Mutations in a nanobody against a dioxygenase ferredoxin subunit

The target is the bifunctional 3-phenylpropionate/cinnamic acid dioxygenase ferredoxin subunit from Chloroflexota.

Target sequence: MYQKIGHLNDFKNNQIVTYFYDDREILTVKIQDEIFAVDNICSHAEEQLCEGAVIENEIECPRHGARFNLKTGEATEGPALLPIDTFNIKMSDNGDILIES

Starting nanobody, numbered sequentially along the chain: QVQLQESGGGLVQAGGSLRLSCAASGTGIYVFRMGWYRQAPGKERELVASIFLSGRTRYADSVKGRFTISRDNAKNTVYLQMNSLKPEDTAVYYCAVSASIGSPFAPLQYYWGQGTQVTVSS

Modelled complex:
């Protein structure tokens, strides 16, 4: 089942948008016509990834330079060793962003 | 638009206790995660404890069993009870809050307090 979490208009001036869903902070990143969703909390230092940088298909933690693959959640560059959760996202024709529960 | 009111720091001898509080306010604010980070001189900021809207908690390993985080959702206020304090707990403690404005479904923003000095003497 998919539930609305946001709208494409939220990305009008931002590549990165964070939402609350199911007692979690969901980091969403728009790359071209795709939107990826991961846990916003860096597994290394509990920092907010939304303050970091998108580099190709990875998100870099603003502290210490840990990187995670946005599609898989895998830690790709230290110091992080543990992955972060990912979420399935799709977009509706009216611009709604939907997350699979 | 969001204001964080911090209180409760100070100087205490090792083995003592302190209680920190942080109240979030603002028109149309919806507060989700609340917590505390700390930073000692020359060290990197680290999580101390956080608490989610559901009441689910996270603690740094160095404070487990000594610190307790709690929240009053009606007041958008978070509390950190710090027991058995050690000189190593000396730091500036920052309240941190995630919240949305206008709607609980709006994008989240992150807010940081001014910081509260906690000094634990031996």
């Amino acid at each position: 089942m998919y539930q609305k979490i946001g709208h494409l208009n939220d990305f009008k001036n931002n590549q990165i948008v964070t939402y609350f869903y199911d007692d979690r902070e969901i980091l969403t990143v728009k790359i071209q016509d795709e939107i990826f969703a991961v846990d916003n909390i860096c597994s290394h230092a509990e920092e907010q990834l939304c303050e970091g940088a998108v580099i190709e298909n990875e998100i870099e933690c603003p502290r210490h330079g840990a990187r995670f693959n946005l599609k898989t959640g895998e830690a790709t560059e230290g110091p992080a060793l543990l992955p972060i959760d990912t979420f399935n996202i799709k977009m509706s024709d009216n611009g709604d962003i939907l997350i699979e529960s | 638009q969001v204001q964080l009111q911090e209180s409760g720091g100070g100087l205490v001898q090792a083995g003592g206790s302190l209680r920190l509080s942080c109240a979030a306010s603002g028109t149309g604010i919806y507060v989700f995660r609340m917590g505390w980070y700390r930073q000692a001189p020359g060290k990197e900021r680290e999580l101390v404890a956080s608490i989610f809207l559901s009441g689910r908690t996270r603690y740094a390993d160095s404070v487990k069993g000594r610190f307790t985080i709690s929240r009053d959702n009606a007041k958008n206020t978070v509390y950190l009870q710090m027991n058995s304090l050690k000189p190593e707990d000396t730091a500036v403690y920052y309240c941190a809050v995630s919240a949305s404005i206008g709607s609980p479904f709006a994008p989240l923003q992150y807010y940081w307090g001014q910081g509260t000095q906690v000094t634990v003497s031996s």

All structures and changes in binding described here are computed predictions, not measurements.

1. With Phe32Val applied, binding to the target is presumably maintained. Position 32 lies in the binder's CDR1, where the smaller valine rests against target Phe20 as phenylalanine does. This nonpolar contact apparently does not require an aromatic ring. The starting design remains the parent.

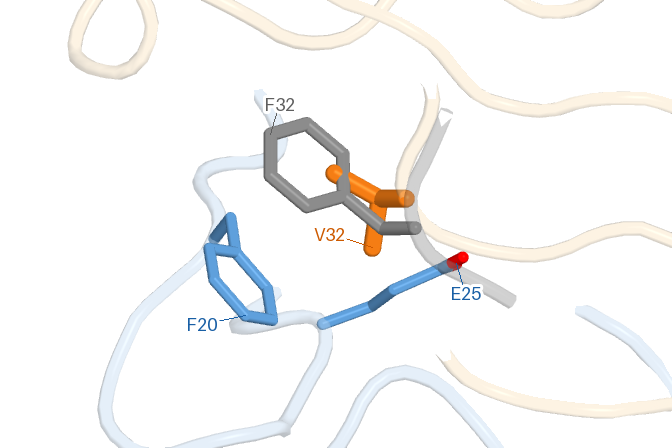
Phe32Val near target Phe20 and Glu25, with the old side chain gray, the new one orange and target residues blue. Only one of the repeated predictions is pictured each time, with dashes for its possible hydrogen bonds; the discussion ignores those that don't recur across predictions.

2. The complex formed by the Leu108Phe mutant is likely tighter than the parent's. In CDR3, Leu108 makes a backbone-to-backbone hydrogen bond with target Thr18 and lies against Thr18, Tyr19, Phe20 and Glu25. Phenylalanine keeps all of this and adds further backbone hydrogen bonding to Thr18. Its broad ring plausibly covers this partly aromatic strand surface better. Elsewhere, binder Trp112 gains a hydrogen bond to target Glu51, while binder Arg33 loses its salt bridge to Glu25. This mutant becomes the parent.

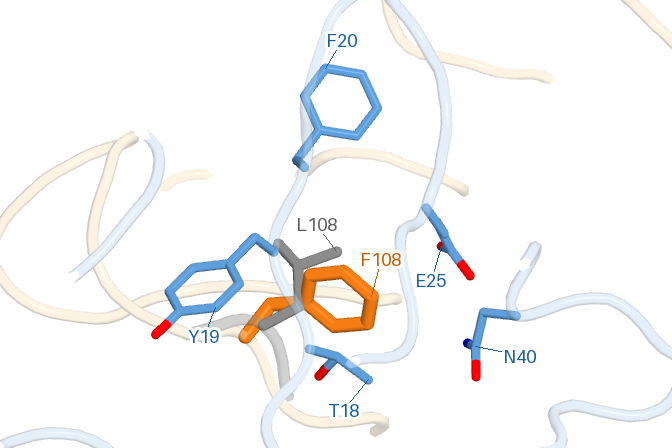
Leu108Phe with target Thr18, Tyr19, Phe20 and Glu25.

3. The main point about Phe108His is that it greatly weakens the predicted interaction. Histidine keeps the backbone pairing with target Thr18 but no longer reaches Phe20, and binder Leu53 also loses contact with that residue. A smaller, more polar ring seems a poor match for this hydrophobic patch. Phe108 stays.

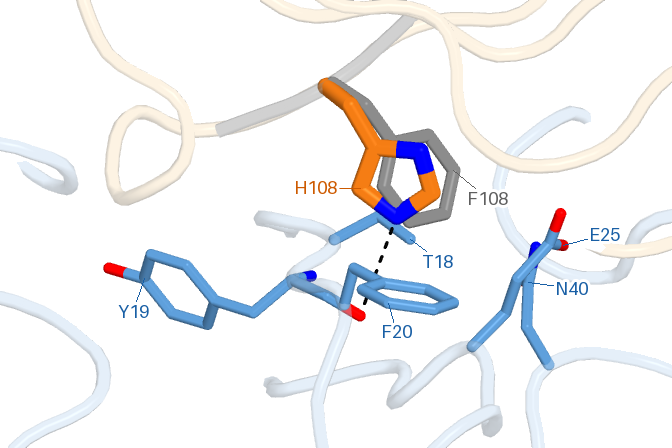
Phe108His with target Thr18, Tyr19, Phe20 and Glu25.

4. With Arg56Leu/Phe108Tyr applied, binding is presumably much reduced. In the parent, Arg56 of CDR2 forms a salt bridge with target Asp23 and a hydrogen bond to its backbone, neither of which a leucine side chain can supply. Tyrosine adds a hydroxyl to the ring at 108. The mutant cannot be placed reliably on the target, so its contacts are unknown and either mutation could be responsible. Neither is kept.

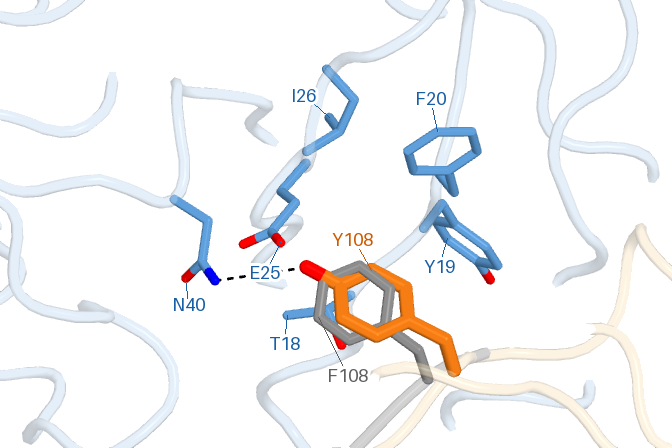
Phe108Tyr with target Thr18, Tyr19, Phe20 and Glu25.

5. The complex bearing Phe52Tyr is likely about as tight as the parent's. Either ring at this CDR2 position leans against target Asp23. The added hydroxyl finds no hydrogen-bond partner on the target, which may be why it brings no clear benefit. The parent is unchanged.

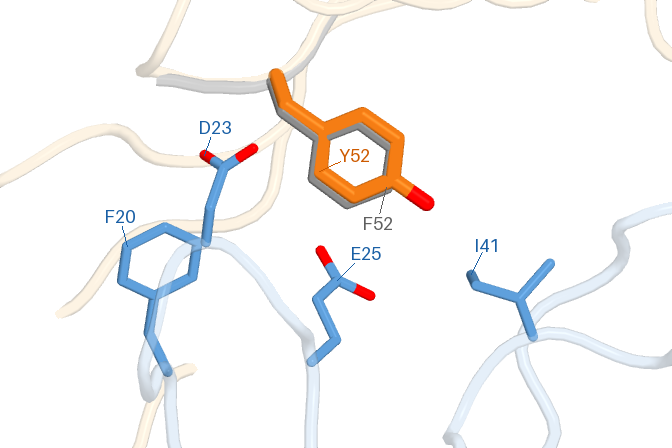
Phe52Tyr with target Asp23, Glu25 and Ile41.

6. The effect of Ser54Lys/Tyr110Leu is to weaken the modelled interaction. In CDR2, lysine retains the backbone hydrogen bond to target Asp23 but loses the one made by the serine hydroxyl, and forms no salt bridge in return. In CDR3, Tyr110 hydrogen-bonds to target Glu25 and lies against Glu25 and Gln48, whereas leucine touches Gln48 and Glu51 and leaves Glu25 behind. Both mutations remove a hydroxyl from an acidic partner, and their costs cannot be separated. The pair is dropped.

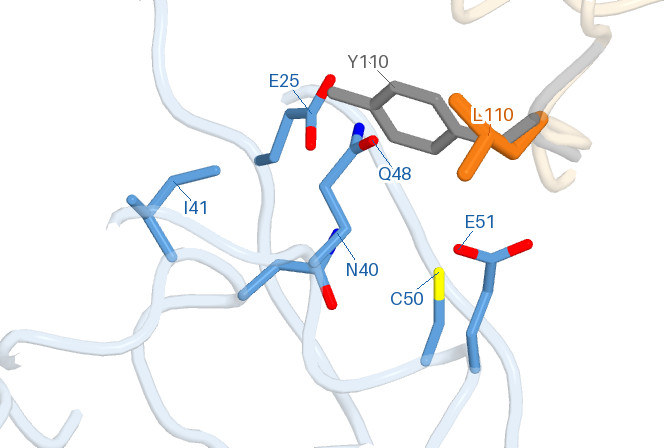
Tyr110Leu with target Glu25, Gln48 and Glu51.

7. With Arg33Met/Ser98Lys applied, predicted binding falls sharply. In the parent, Arg33 of CDR1 lies against target Glu25 and Ile41, and Ser98 of CDR3 hydrogen-bonds to Glu25. Methionine removes a positive charge near this glutamate, while lysine supplies one on a chain that may be too long for the serine's place. No dependable structure of the complex emerges to test either idea, and the parent stands.

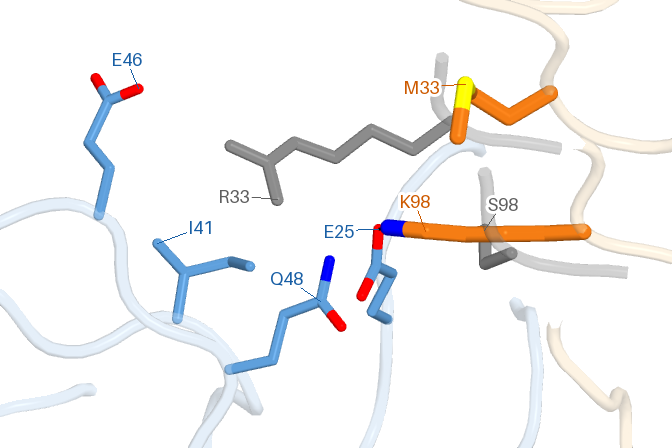
Arg33Met/Ser98Lys with target Glu25, Ile41, Glu46 and Gln48.

8. The complex formed by the Leu53Ile/Phe108Leu mutant is likely looser than the parent's. Isoleucine in CDR2 still touches target Phe20. Returning to leucine at 108 gives up the added hydrogen bonding to target Thr18, and binder Trp112 loses its bond to Glu51. Since this reverses the gain of mutant 2, position 108 probably explains at least part of the decline. Neither mutation is retained.

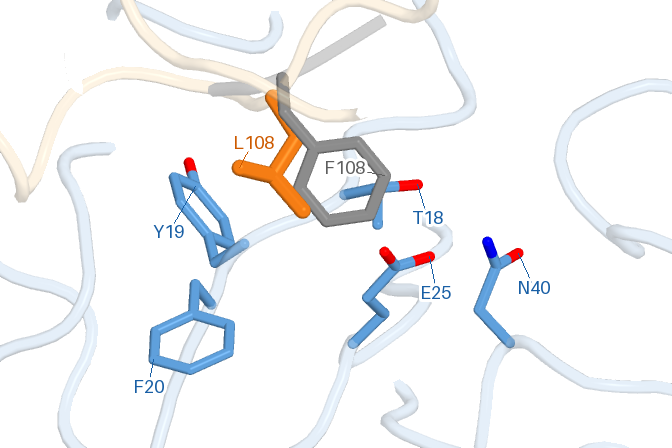
Phe108Leu with target Thr18, Tyr19, Phe20 and Glu25.

9. What matters about Phe52Thr/Leu53Trp is that it is expected to weaken the interaction. Thr52 stays against target Asp23 and gains a hydrogen bond to it. Trp53, however, only grazes target Phe20 and Asp23, where leucine sits firmly against Phe20. The bulky indole may not fit, though loss of the ring at 52 could also contribute. The parent is kept.

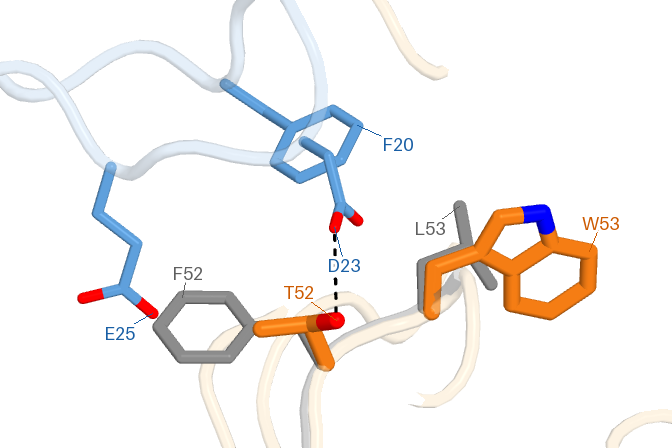
Phe52Thr/Leu53Trp with target Phe20, Asp23 and Glu25.

10. With Phe108Ser applied, binding is presumably far weaker. Serine preserves the backbone pairing with target Thr18 and adds a side-chain hydrogen bond to that residue's backbone, but all the packing against Thr18, Tyr19, Phe20 and Glu25 disappears. Hydrogen bonding apparently cannot replace the buried surface here. Phe108 is retained.

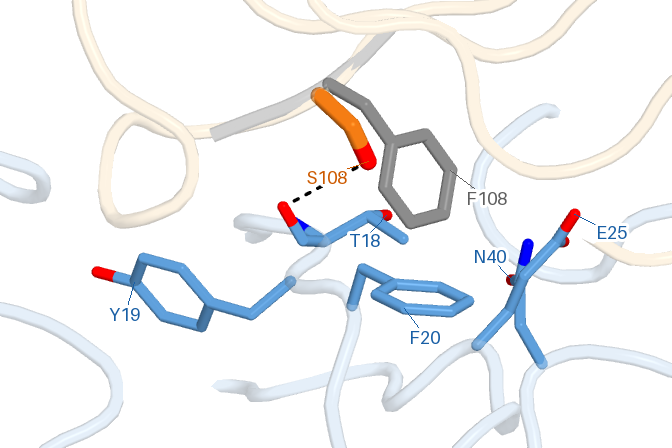
Phe108Ser with target Thr18, Tyr19, Phe20 and Glu25.

11. The complex bearing Phe32Ile/Arg58Glu is likely much looser than the parent's. Ile32 still meets target Phe20. In CDR2, the salt bridge from Arg58 to target Glu46 gives way to neighboring negative charges, and binder Leu53 and Ser54 lose contacts with Phe20 and Asp23, respectively. Because the similar valine is tolerated at 32, repulsion is the likelier cause, although it is not tested alone. Both mutations are discarded.

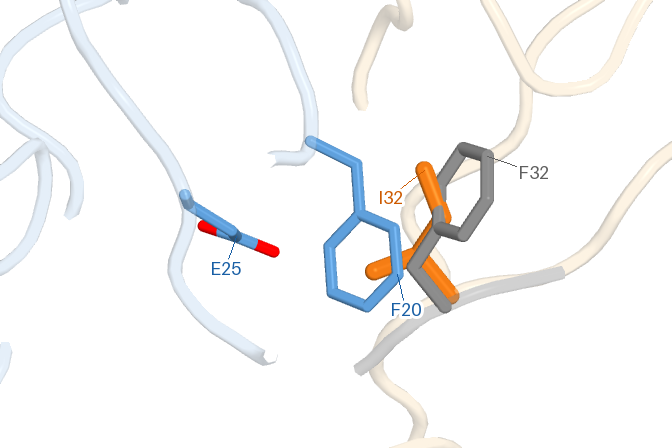
Phe32Ile with target Phe20 and Glu25.

12. The notable thing about Ser54Gly/Arg58Tyr is that it strengthens the predicted interaction. Glycine gives up the serine's side-chain contacts with target Asp23 but keeps the backbone hydrogen bond. Tyrosine trades the salt bridge with target Glu46 for packing against that residue. Meanwhile, binder Arg33 gains hydrogen bonds to the Glu46 backbone and Gln48, and binder Phe52 reaches Glu25. The binder may settle more closely as a whole, but neither mutation can be credited alone. This mutant becomes the parent.

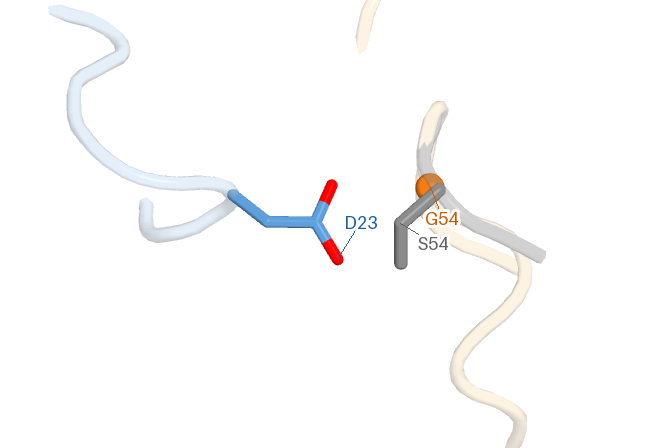
Ser54Gly beside target Asp23.

13. With Phe108Ile applied, modelled binding is greatly reduced. Isoleucine touches the same target residues as phenylalanine and keeps the backbone pairing, but loses the additional hydrogen bonding to Thr18. Binder Arg33 also loses its contacts with target Ile41, Glu46 and Gln48. The local contacts hardly explain so large a drop; a side chain branched next to the backbone may seat the loop differently. Phe108 stays.

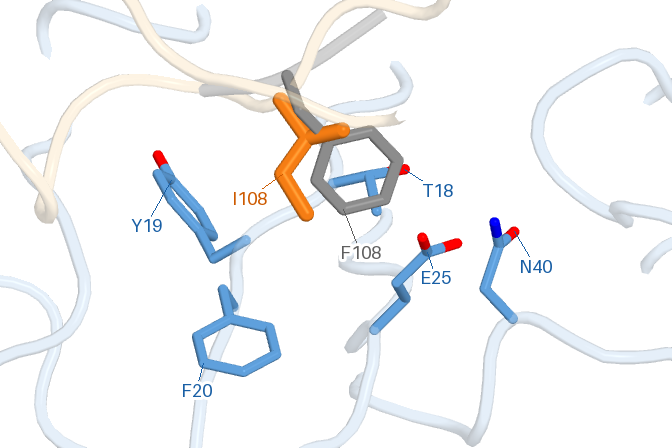
Phe108Ile with target Thr18, Tyr19, Phe20 and Glu25.

14. The complex formed by the Phe108Met/Tyr110Asn mutant is likely far looser than the parent's. Methionine covers target Thr18, Tyr19 and Phe20 but not Glu25. Asparagine hydrogen-bonds to target Gln48 and Glu51, abandoning the tyrosine's bond to Glu25 and its packing against Glu25, Gln48 and Cys50. Both positions thus lose a ring and their hold on Glu25, which the new polar contacts seem unable to offset. The pair is not kept.

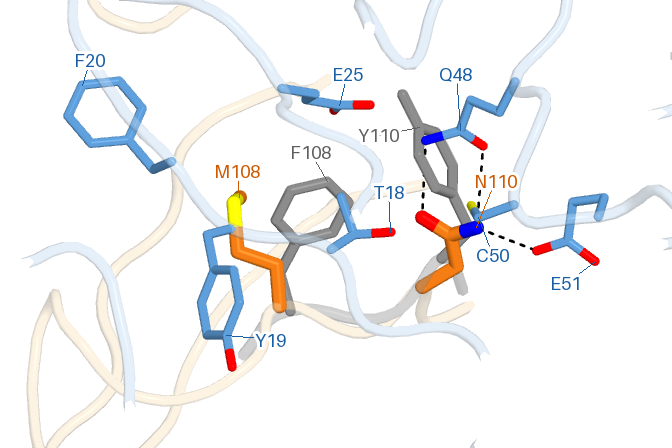
Phe108Met/Tyr110Asn with target Thr18, Phe20, Glu25, Gln48 and Glu51.

15. The effect of Arg33Tyr/Tyr110Arg is to weaken the predicted interaction severely. Tyr33 merely brushes target Glu25 and loses the arginine's contacts with Ile41, Glu46 and Gln48. Arg110 forms a salt bridge with target Glu25 and still touches Gln48, but no longer Cys50. Exchanging the two side chains preserves the net charge, so their shape and placement probably matter. The parent stands.

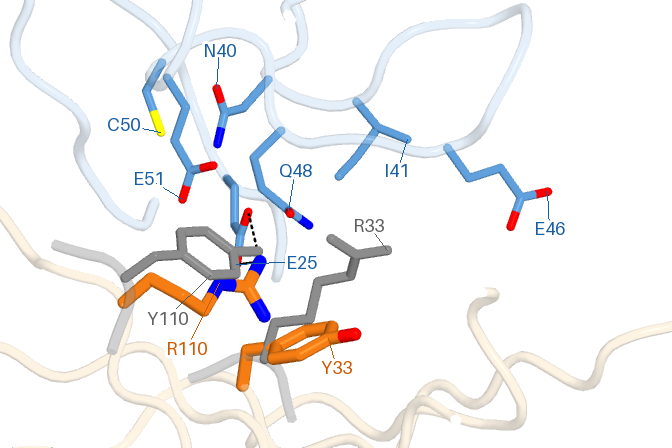
Arg33Tyr/Tyr110Arg with target Glu25, Ile41, Glu46, Gln48 and Cys50.

16. With Tyr58Arg/Tyr110Arg applied, binding is presumably much reduced. Arg58 restores the salt bridge to target Glu46, and Arg110 again pairs with Glu25 while losing Cys50. Binder Arg33 also bridges to Glu25, but loses its contacts with Ile41, Glu46 and Gln48. Added salt bridges apparently do not repay the lost ring packing and hydrogen bonds, though each mutation's share is unknown. Neither is carried forward.

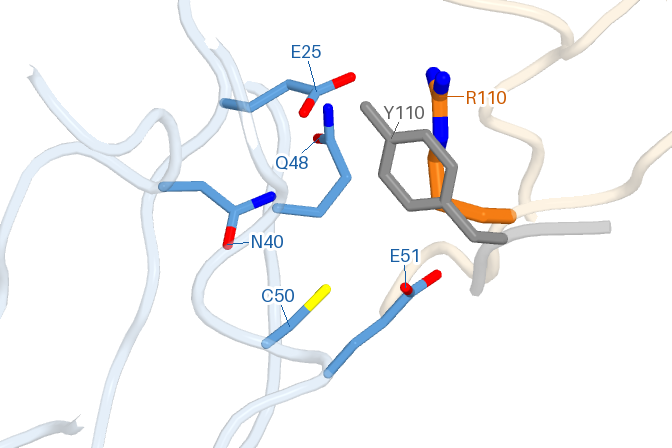
Tyr110Arg with target Glu25, Gln48 and Cys50.

The best design overall is mutant 12, which carries Ser54Gly/Arg58Tyr/Leu108Phe. It is predicted to bind far better than the starting nanobody, and its interface is modelled with confidence.

Final sequence: QVQLQESGGGLVQAGGSLRLSCAASGTGIYVFRMGWYRQAPGKERELVASIFLGGRTYYADSVKGRFTISRDNAKNTVYLQMNSLKPEDTAVYYCAVSASIGSPFAPFQYYWGQGTQVTVSS

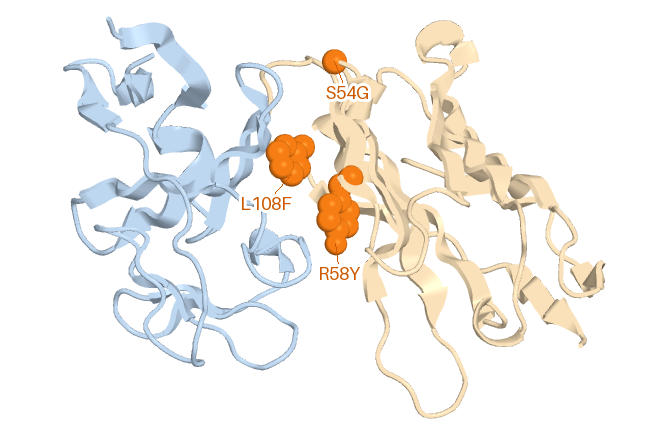
The final complex, with the target pale blue, the binder pale orange and side chains that differ from the start as orange spheres.

The predictions favor a binder that pairs its CDR3 backbone with target Thr18 and covers Thr18, Tyr19, Phe20 and Glu25 with phenylalanine at 108. Leucine serves less well there, and histidine, serine and isoleucine serve far worse. Binder Pro107 extends this patch to target Asp10 and Val17, while Leu53 and Phe32 meet target Phe20. Position 32 tolerates valine, and position 52 accepts phenylalanine or tyrosine.

Around target Glu25 and Gln48, the favored arrangement is binder Arg33, Ser98 and Tyr110, supplying hydrogen bonds and close packing. Every mutant that replaces one of them fares worse, though always with a second mutation present. In CDR2, the predictions favor Gly54 together with Tyr58, the first bonding to target Asp23 through its backbone and the second lying against Glu46, with Arg56 retained beside Asp23. They argue against placing a negative charge next to target Glu46, and against trading well-seated aromatic rings for arginines merely because the target's surface is acidic.